# Side-chain replacements in a nanobody modelled against glutaredoxin

The target was glutaredoxin from Pseudomonadota: MAKTTIYTTRFCPYCLAAKALLRKKGVDFEEIDVSGDPEGRARMTQKAGGRHTVPQIFIAGTHVGGFDDLSAMDRAGKLDRLLTSEAGATP

The starting nanobody, numbered sequentially along its chain, was: QVQLQESGGGLEQPGGSLRLSCATSGVTAGSYPLGWYRQAPGKQRELVATFLNDDFTFYADFVEGRFTISRDNAKNTVYLQMNGLRPEDTAVYYCHAHDRDGGDDDEDAYWGQGTQVTVSS

A model of the two together, with the target as the first chain:
Amino acid sequence: MAKTTIYTTRFCPYCLAAKALLRKKGVDFEEIDVSGDPEGRARMTQKAGGRHTVPQIFIAGTHVGGFDDLSAMDRAGKLDRLLTSEAGATP
Amino acid sequence: QVQLQESGGGLEQPGGSLRLSCATSGVTAGSYPLGWYRQAPGKQRELVATFLNDDFTFYADFVEGRFTISRDNAKNTVYLQMNGLRPEDTAVYYCHAHDRDGGDDDEDAYWGQGTQVTVSS
């Protein structure tokens, strides 16, 4: 089963907003906190195609991007469809 | 160069109201996020409310519709209207600004000195 992963830092409001949106959709997600973790940030950057900022969100193996990308996908009606294909993990 | 100065805190009774102000200087127009955090004694600092762009605001769940963030761009001031205050809202409230222009890699942003809000029974 594919899963949702979000990379975050401690004080990032975009990260908090992204998590809130995912929770509103009923998604269980894995949070990877990269605060003060240069090696973790580097691993995120490599998986995110060179994007070094947080949040970085992955759903069902697809790199969604950051909060702006997640929010745009939701407004376009595409997020619910992607999450439905990913839904099957723990509620 | 960025400077943030909070004011408007104080002592209030449960159910009361306060309006916090944050005077900003050196913050580039359109730089986000811009808003408020708080820290109660012995707790981690937590987001209260913030602008994430020109038209979008985000509120923490504990706000429950009691607080409203607003701003006056002509005065470079961000406000937090706090209604229905509760003892658990007792905290130092910090203004928070972030420079997201290209080239910035600081995951932490600029913080004000904080303003104390105390809600007693």
């Amino acid at each position: 089963m594919a899963k949702t992963t979000i990379y975050t830092t401690r004080f990032c409001p975009y990260c908090l907003a992204a998590k809130a949106l995912l929770r509103k959709k009923g998604v269980d997600f894995e949070e990877i906190d990269v605060s003060g973790d240069p090696e973790g940030r580097a691993r995120m950057t490599q998986k995110a195609g060179g994007r070094h900022t947080v949040p970085q969100i992955f759903i069902a193996g697809t790199h969604v991007g950051g909060f702006d990308d997640l929010s745009a996908m939701d407004r376009a009606g595409k997020l619910d469809r992607l999450l439905t294909s990913e839904a099957g993990a723990t509620p | 160069q960025v400077q943030l100065q909070e004011s408007g805190g104080g002592l209030e009774q449960p159910g009361g109201s306060l309006r916090l102000s944050c005077a900003t200087s050196g913050v580039t127009a359109g730089s986000y996020p811009l808003g408020w955090y708080r820290q109660a004694p012995g707790k981690q600092r937590e987001l209260v409310a913030t602008f994430l762009n020109d038209d979008f605001t985000f509120y923490a769940d504990f706000v429950e519709g009691r607080f409203t963030i607003s701003r006056d761009n002509a005065k470079n001031t961000v406000y937090l209207q706090m209604n229905g205050l509760r003892p658990e809202d007792t905290a130092v409230y910090y203004c928070h600004a972030h420079d997201r222009d290209g080239g910035d890699d600081d995951e932490d942003a600029y913080w004000g000195q904080g303003t104390q809000v105390t809600v007693s029974s």

All structures and effects on binding described here were predicted by computer, not measured in a laboratory.

## L52V and D108Y

The first candidate changed nanobody L52, in CDR2, and D108, in CDR3. L52 lay against target P13 and Y14 and hydrogen-bonded to Y14 through its backbone, while D108 had no lasting contact. The candidate was predicted to bind more weakly than the parent sequence and was dropped. It could not be placed reliably on the target. Valine's shorter reach may have mattered, but the two replacements could not be separated.

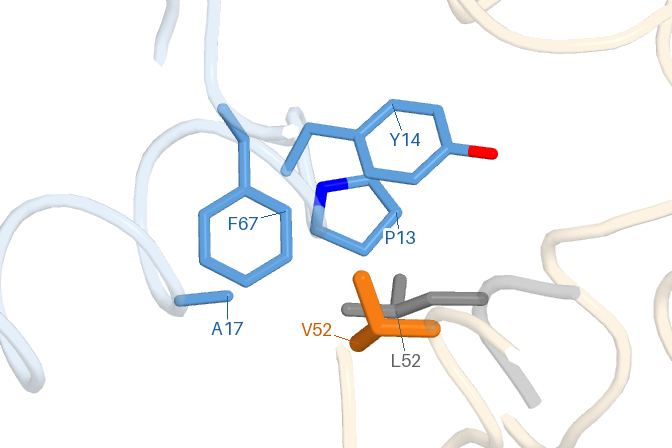
L52V near target P13, Y14, A17 and F67, with the old side chain gray, the new one orange and target residues blue. Here and below, any dashes link polar atoms that lie close in one sampled model; the description keeps to bonds found in a majority of the models.

## F58L

Nanobody F58, in CDR2, covered the target's helical residues L16, A17 and A20. With leucine there, predicted affinity was essentially unchanged, and the parent sequence stayed. L58 retained L16 and A17 but no longer reached A20, while nanobody D105 met target R41. This nonpolar patch apparently did not require an aromatic ring.

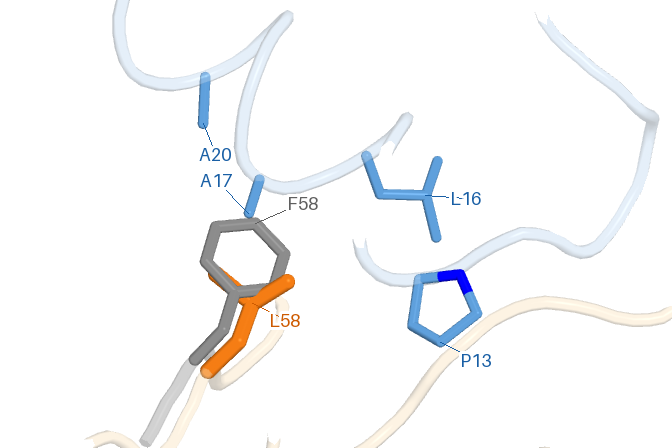
F58L beside target P13, L16, A17 and A20.

## L52Y

Tyrosine alone replaced nanobody L52, the neighbor of target P13 and Y14. The change was computed to be unfavorable and was discarded. No dependable arrangement of the complex emerged, so it can only be inferred that the long, polar-tipped ring suited this site less than leucine did.

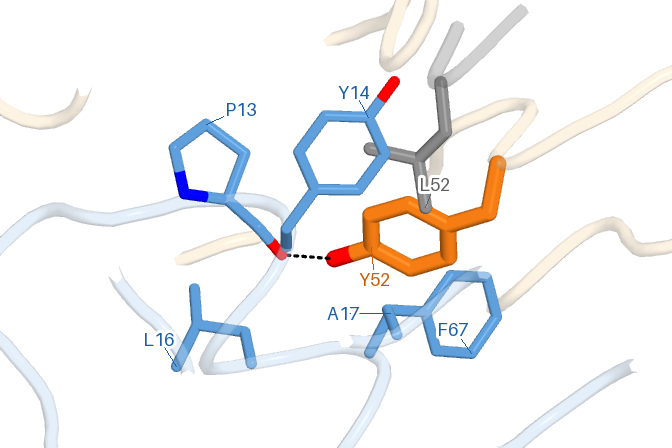
L52Y with target P13, Y14, L16, A17 and F67.

## Y32G and F58M

Nanobody Y32, in CDR1, only grazed target Y14, whereas F58 spanned L16, A17 and A20. Changing them to glycine and methionine left predicted binding about the same, and neither was kept. G32 still grazed Y14, and M58, like leucine, touched L16 and A17 without A20. The tyrosine ring and the contact with A20 both seemed dispensable.

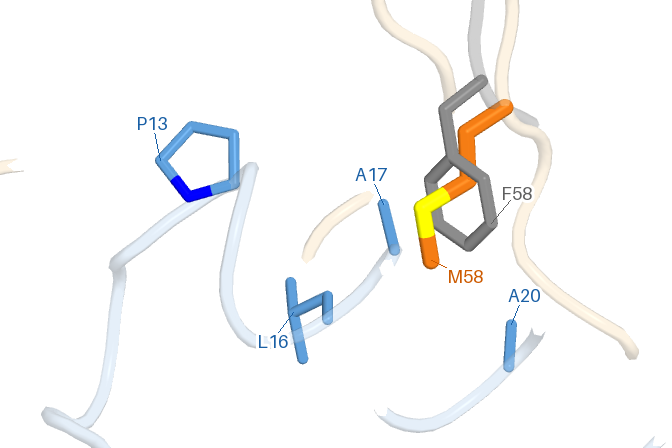
F58M beside target P13, L16, A17 and A20.

## E107D

Nanobody E107, a CDR3 residue with no persistent target contact, was shortened to aspartate. The replacement was computed to be neutral and was not adopted. D107 also stayed clear of the target, as might be expected of the same charge on a shorter side chain.

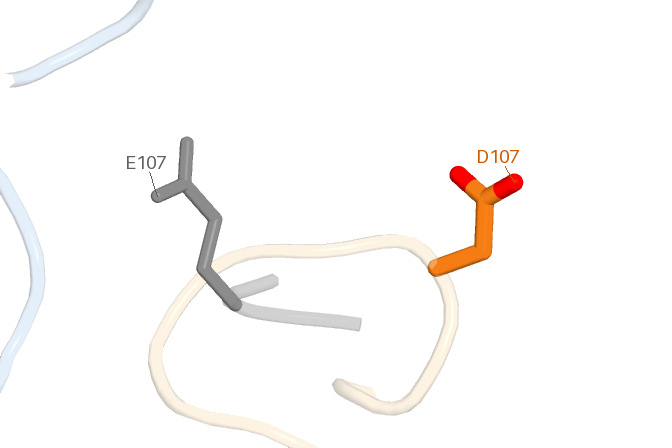
E107D, with the old binder overlaid on the new pose and no target residue near enough to draw.

## A29L

Nanobody A29, in CDR1, had no regular partner on the target. The leucine candidate was predicted to bind more tightly and became the parent sequence. L29 made no lasting contact either, but H98 in CDR3 now rested against target C12, P13 and Y14. An indirect effect on the loops was plausible, although the contacts did not reveal how it arose.

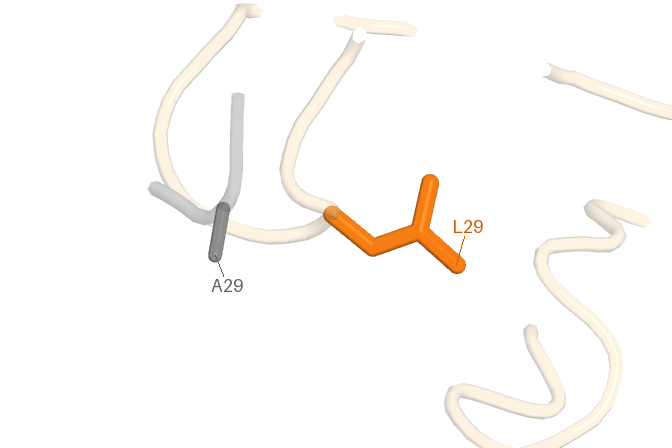
A29L, with the old binder overlaid on the new pose and no target residue within drawing range.

## P33A

Nanobody P33, in CDR1, sat against target P13 and Y14. Alanine gave higher predicted affinity and was carried forward with L29. A33 touched the same residues, so the contacts alone did not explain the gain. A small methyl group, on a backbone freed from the proline ring, may have fitted more comfortably against the two target rings.

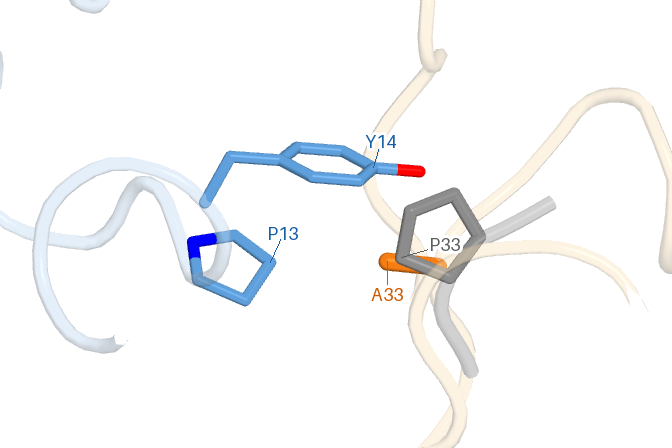
P33A facing target P13 and Y14.

## L52Y alongside L29 and A33

Tyrosine was tried again at nanobody position 52, where leucine now touched target F67 as well as P13 and Y14. Predicted affinity was far lower, and leucine stayed. Y52 contacted Y14 and A17 but lost P13, F67 and the backbone hydrogen bond to Y14, while nanobody H96 reached P13. The rigid ring probably could not occupy leucine's space without displacing the backbone.

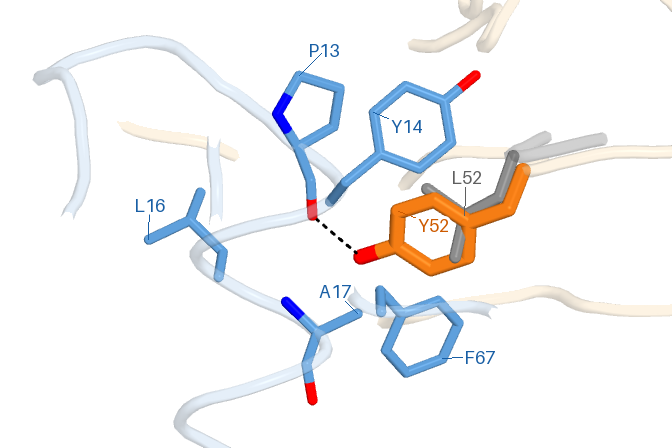
L52Y amid target P13, Y14, L16, A17 and F67.

## A33P and D101E

This candidate restored proline at nanobody A33, beside target P13 and Y14, and lengthened D101, a CDR3 residue that brushed target T53. It was predicted to bind more weakly and was set aside. P33 kept alanine's partners, but E101 had no stable contact. Nanobody H96 gained P13, while H98 lost C12, R100 lost Y14 and G103 lost its backbone hydrogen bond to R41. The result agreed with the earlier preference for alanine, though glutamate may have contributed.

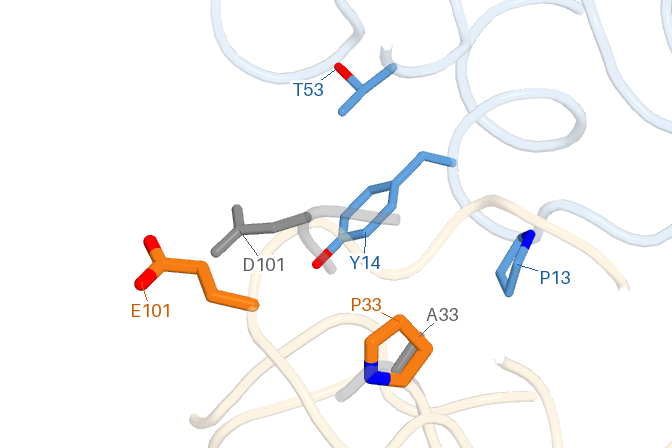
A33P and D101E with target P13, Y14 and T53.

## L52T and D101E

Threonine replaced nanobody L52, which bridged target P13, Y14 and F67, and glutamate replaced D101, lightly touching T53. The pair was computed to be strongly unfavorable and was rejected. T52 contacted only Y14, without the backbone hydrogen bond, although nanobody T50 picked up P13. E101 still skimmed T53. The short, polar threonine was the likelier cause, given the lost contacts, but it was not tested alone.

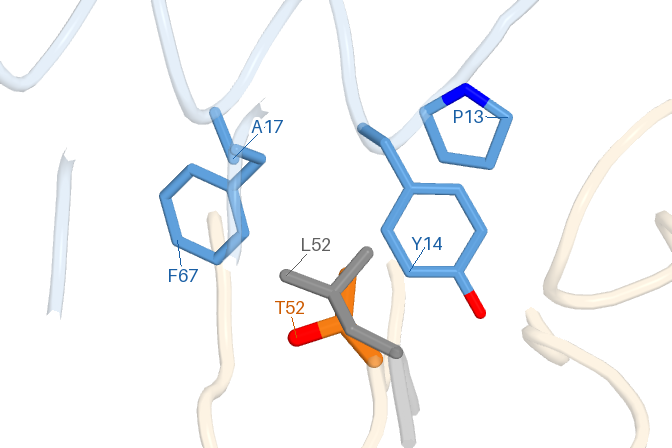
L52T near target P13, Y14, A17 and F67.

## L52W

Tryptophan next took the place of nanobody L52 among target P13, Y14 and F67. This candidate was predicted to bind much more weakly, leaving the parent sequence in place. W52 touched Y14, A17 and F67, and nanobody T50 and H96 met P13, but position 52 lost both P13 and its backbone hydrogen bond. Shape apparently mattered more than nonpolar bulk, since neither smaller nor larger residues had matched leucine.

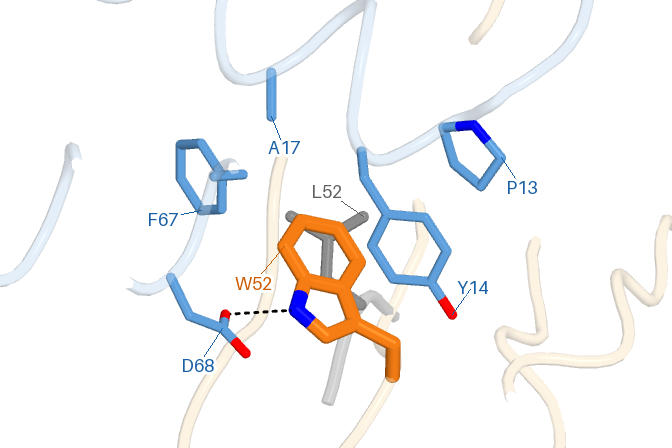
L52W with target P13, Y14, A17, F67 and D68.

## D105Y

Nanobody D105, in CDR3, hydrogen-bonded to target T9 and lay against T9 and S35. Tyrosine made little difference to predicted affinity and was not retained. Y105 gave up those contacts and merely brushed R41, to which nanobody G103 lost its backbone hydrogen bond. These polar interactions probably added little, perhaps because water could satisfy the same groups.

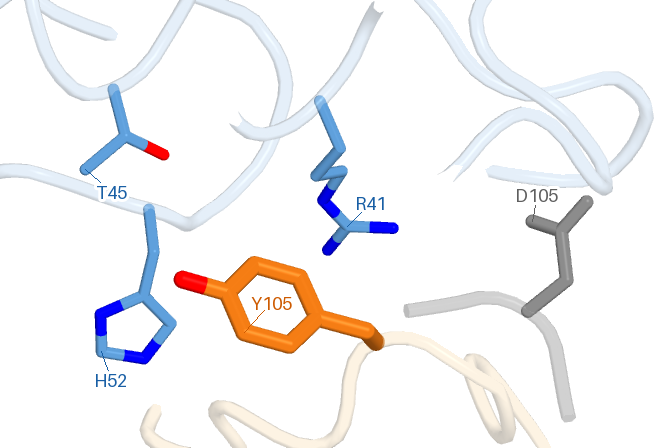
D105Y near target R41, T45 and H52, with the old binder overlaid on the new pose.

## G103Y and D105G

Nanobody G103, whose backbone bonded to target R41, became tyrosine, while D105, the partner of T9 and S35, became glycine. The computed effect was negligible, and the parent sequence stood. Y103 kept the backbone bond and added contact with target H52, G105 only grazed T9 and R41, and nanobody H96 reached P13. Either gains offset losses or this stretch of CDR3 carried little weight.

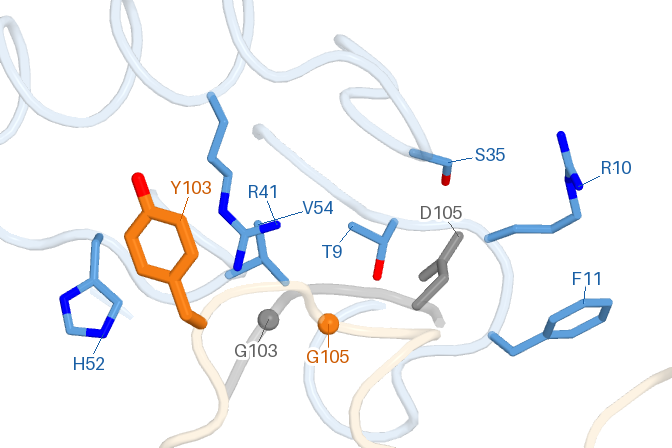
G103Y and D105G with target T9, R10, F11, S35, R41, H52 and V54.

## D104E

Nanobody D104, in marginal contact with target R41, was extended to glutamate. The candidate was predicted to bind about as tightly as the parent sequence and was passed over. E104 found no consistent partner, and G103 lost its bond to R41. A longer acidic side chain thus produced no lasting salt bridge to the arginine.

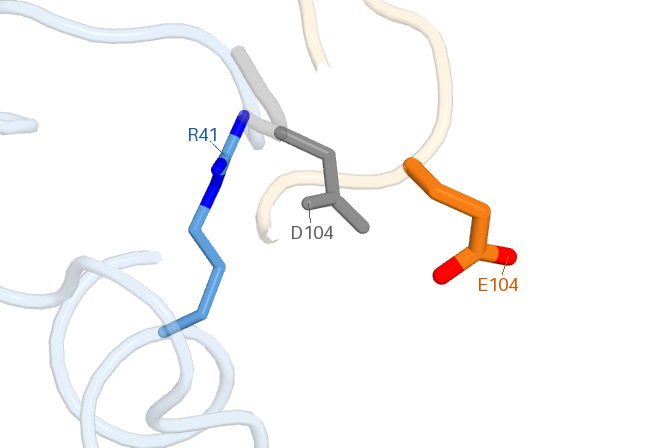
D104E and target R41.

## D105P

Proline replaced nanobody D105, the hydrogen-bond partner of target T9 and neighbor of S35. Predicted affinity hardly moved, and aspartate remained. P105 made only glancing contact with R41. Tolerance of tyrosine, glycine and proline suggested that neither side chain nor backbone was tightly constrained here.

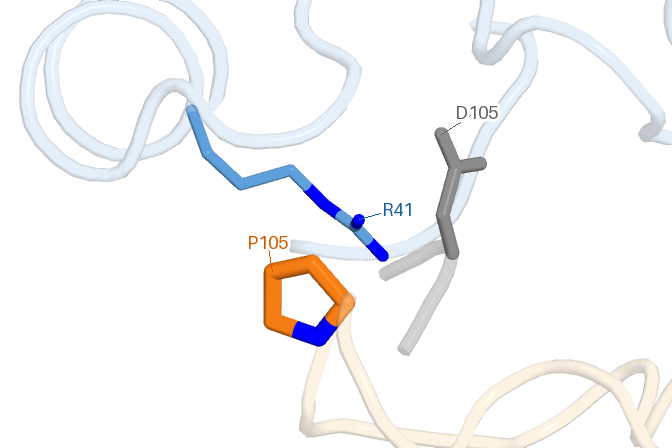
D105P near target R41, with the old binder overlaid on the new pose.

## D99P and D101E

In CDR3, nanobody D99 had no sustained target contact, and D101 just reached target T53. Replacing them with proline and glutamate was computed to be favorable, and both entered the parent sequence. The nanobody shifted on the target. P99 grazed Y14, while E101 settled against Y14, G66, F67 and D68, hydrogen-bonding to Y14 through its own backbone and to the backbone of F67 and D68. Nanobody R100 lost Y14, and G103 lost its bond to R41.

Backbone NH groups at the start of a helix often welcome a carboxylate, which may have outweighed repulsion from the nearby target D68. E101 had not made these contacts in earlier candidates, so proline may have shaped the loop to present it, but neither replacement was tested alone.

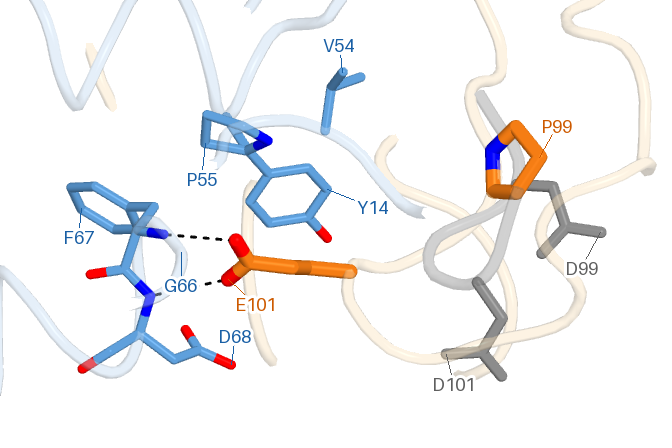
D99P and D101E with target Y14, V54, P55, G66, F67 and D68, the old binder overlaid on the new pose.

## F56M

Nanobody F56, in CDR2, leaned on target F67. Methionine was computed to be roughly equivalent and was not carried forward. M56 preserved the contact, suggesting that a flexible nonpolar chain served as well as a second aromatic ring.

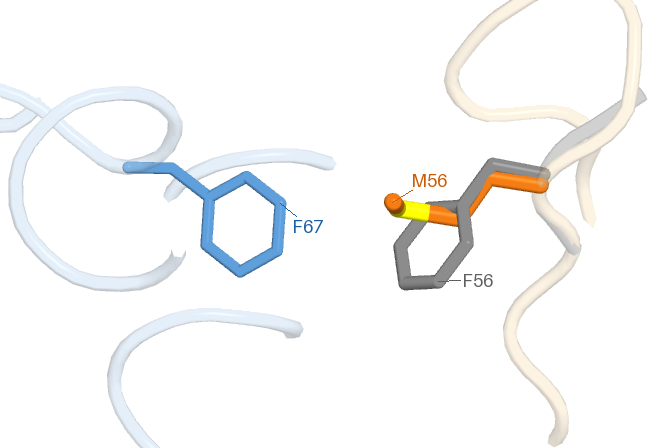
F56M beside target F67.

## A33L and D105S

Nanobody A33, now touching target Y14, became leucine, and D105, now skimming target H52, became serine. Predicted affinity was lower, and both were discarded. L33 still met Y14, while S105 had no enduring contact. Nanobody L52 and E101 lost their backbone hydrogen bonds to Y14, and F56 lost F67. Because position 105 had been tolerant, crowding by leucine was the more plausible cause, though it was not isolated.

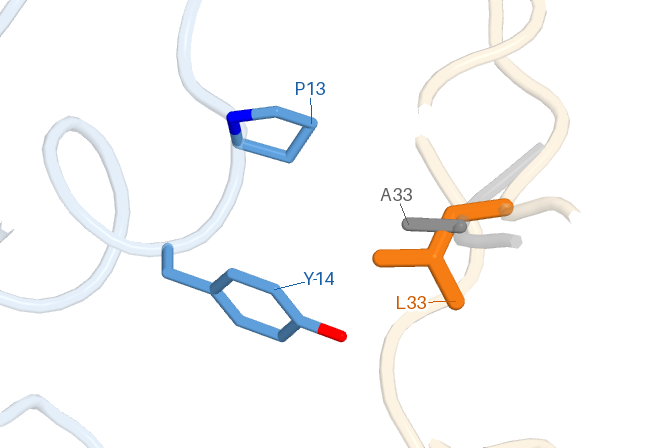
A33L facing target P13 and Y14.

## What the predictions favored

The best design combined A29L, P33A, D99P and D101E. It was predicted to bind far more tightly than the starting nanobody, with moderate confidence in the modelled interface.

Its sequence was: QVQLQESGGGLEQPGGSLRLSCATSGVTLGSYALGWYRQAPGKQRELVATFLNDDFTFYADFVEGRFTISRDNAKNTVYLQMNGLRPEDTAVYYCHAHPREGGDDDEDAYWGQGTQVTVSS

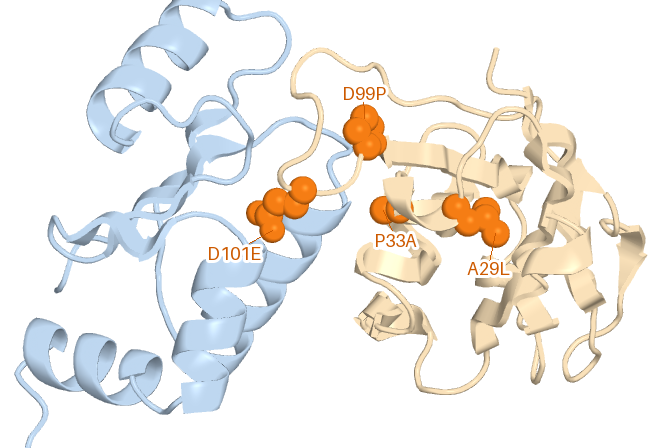
The final complex, with the target pale blue, the nanobody pale orange and side chains differing from the start as orange spheres.

The modelled interface centered on target P13 and Y14. There the predictions favored leucine at nanobody position 52, reaching F67 with its backbone bonded to Y14, and a small alanine at 33. Nanobody N53 hydrogen-bonded to Y14 and D68, and H98 covered C12 and P13. Glutamate at 101, paired with proline at 99, engaged the backbone of target F67 and D68, while leucine at 29 seemed to help indirectly.

Nonpolar side chains suited position 56, against target F67, and position 58, against L16 and A17, without needing to be aromatic. Framework Y37, R45 and W111 surrounded target F11, and L47 met L16, but none was varied. Changes at nanobody positions 103 to 105 and 107 offered no predicted gain. Above all, the predictions argued against aromatic or shorter side chains at 52 and, less firmly, against anything bulkier than alanine at 33.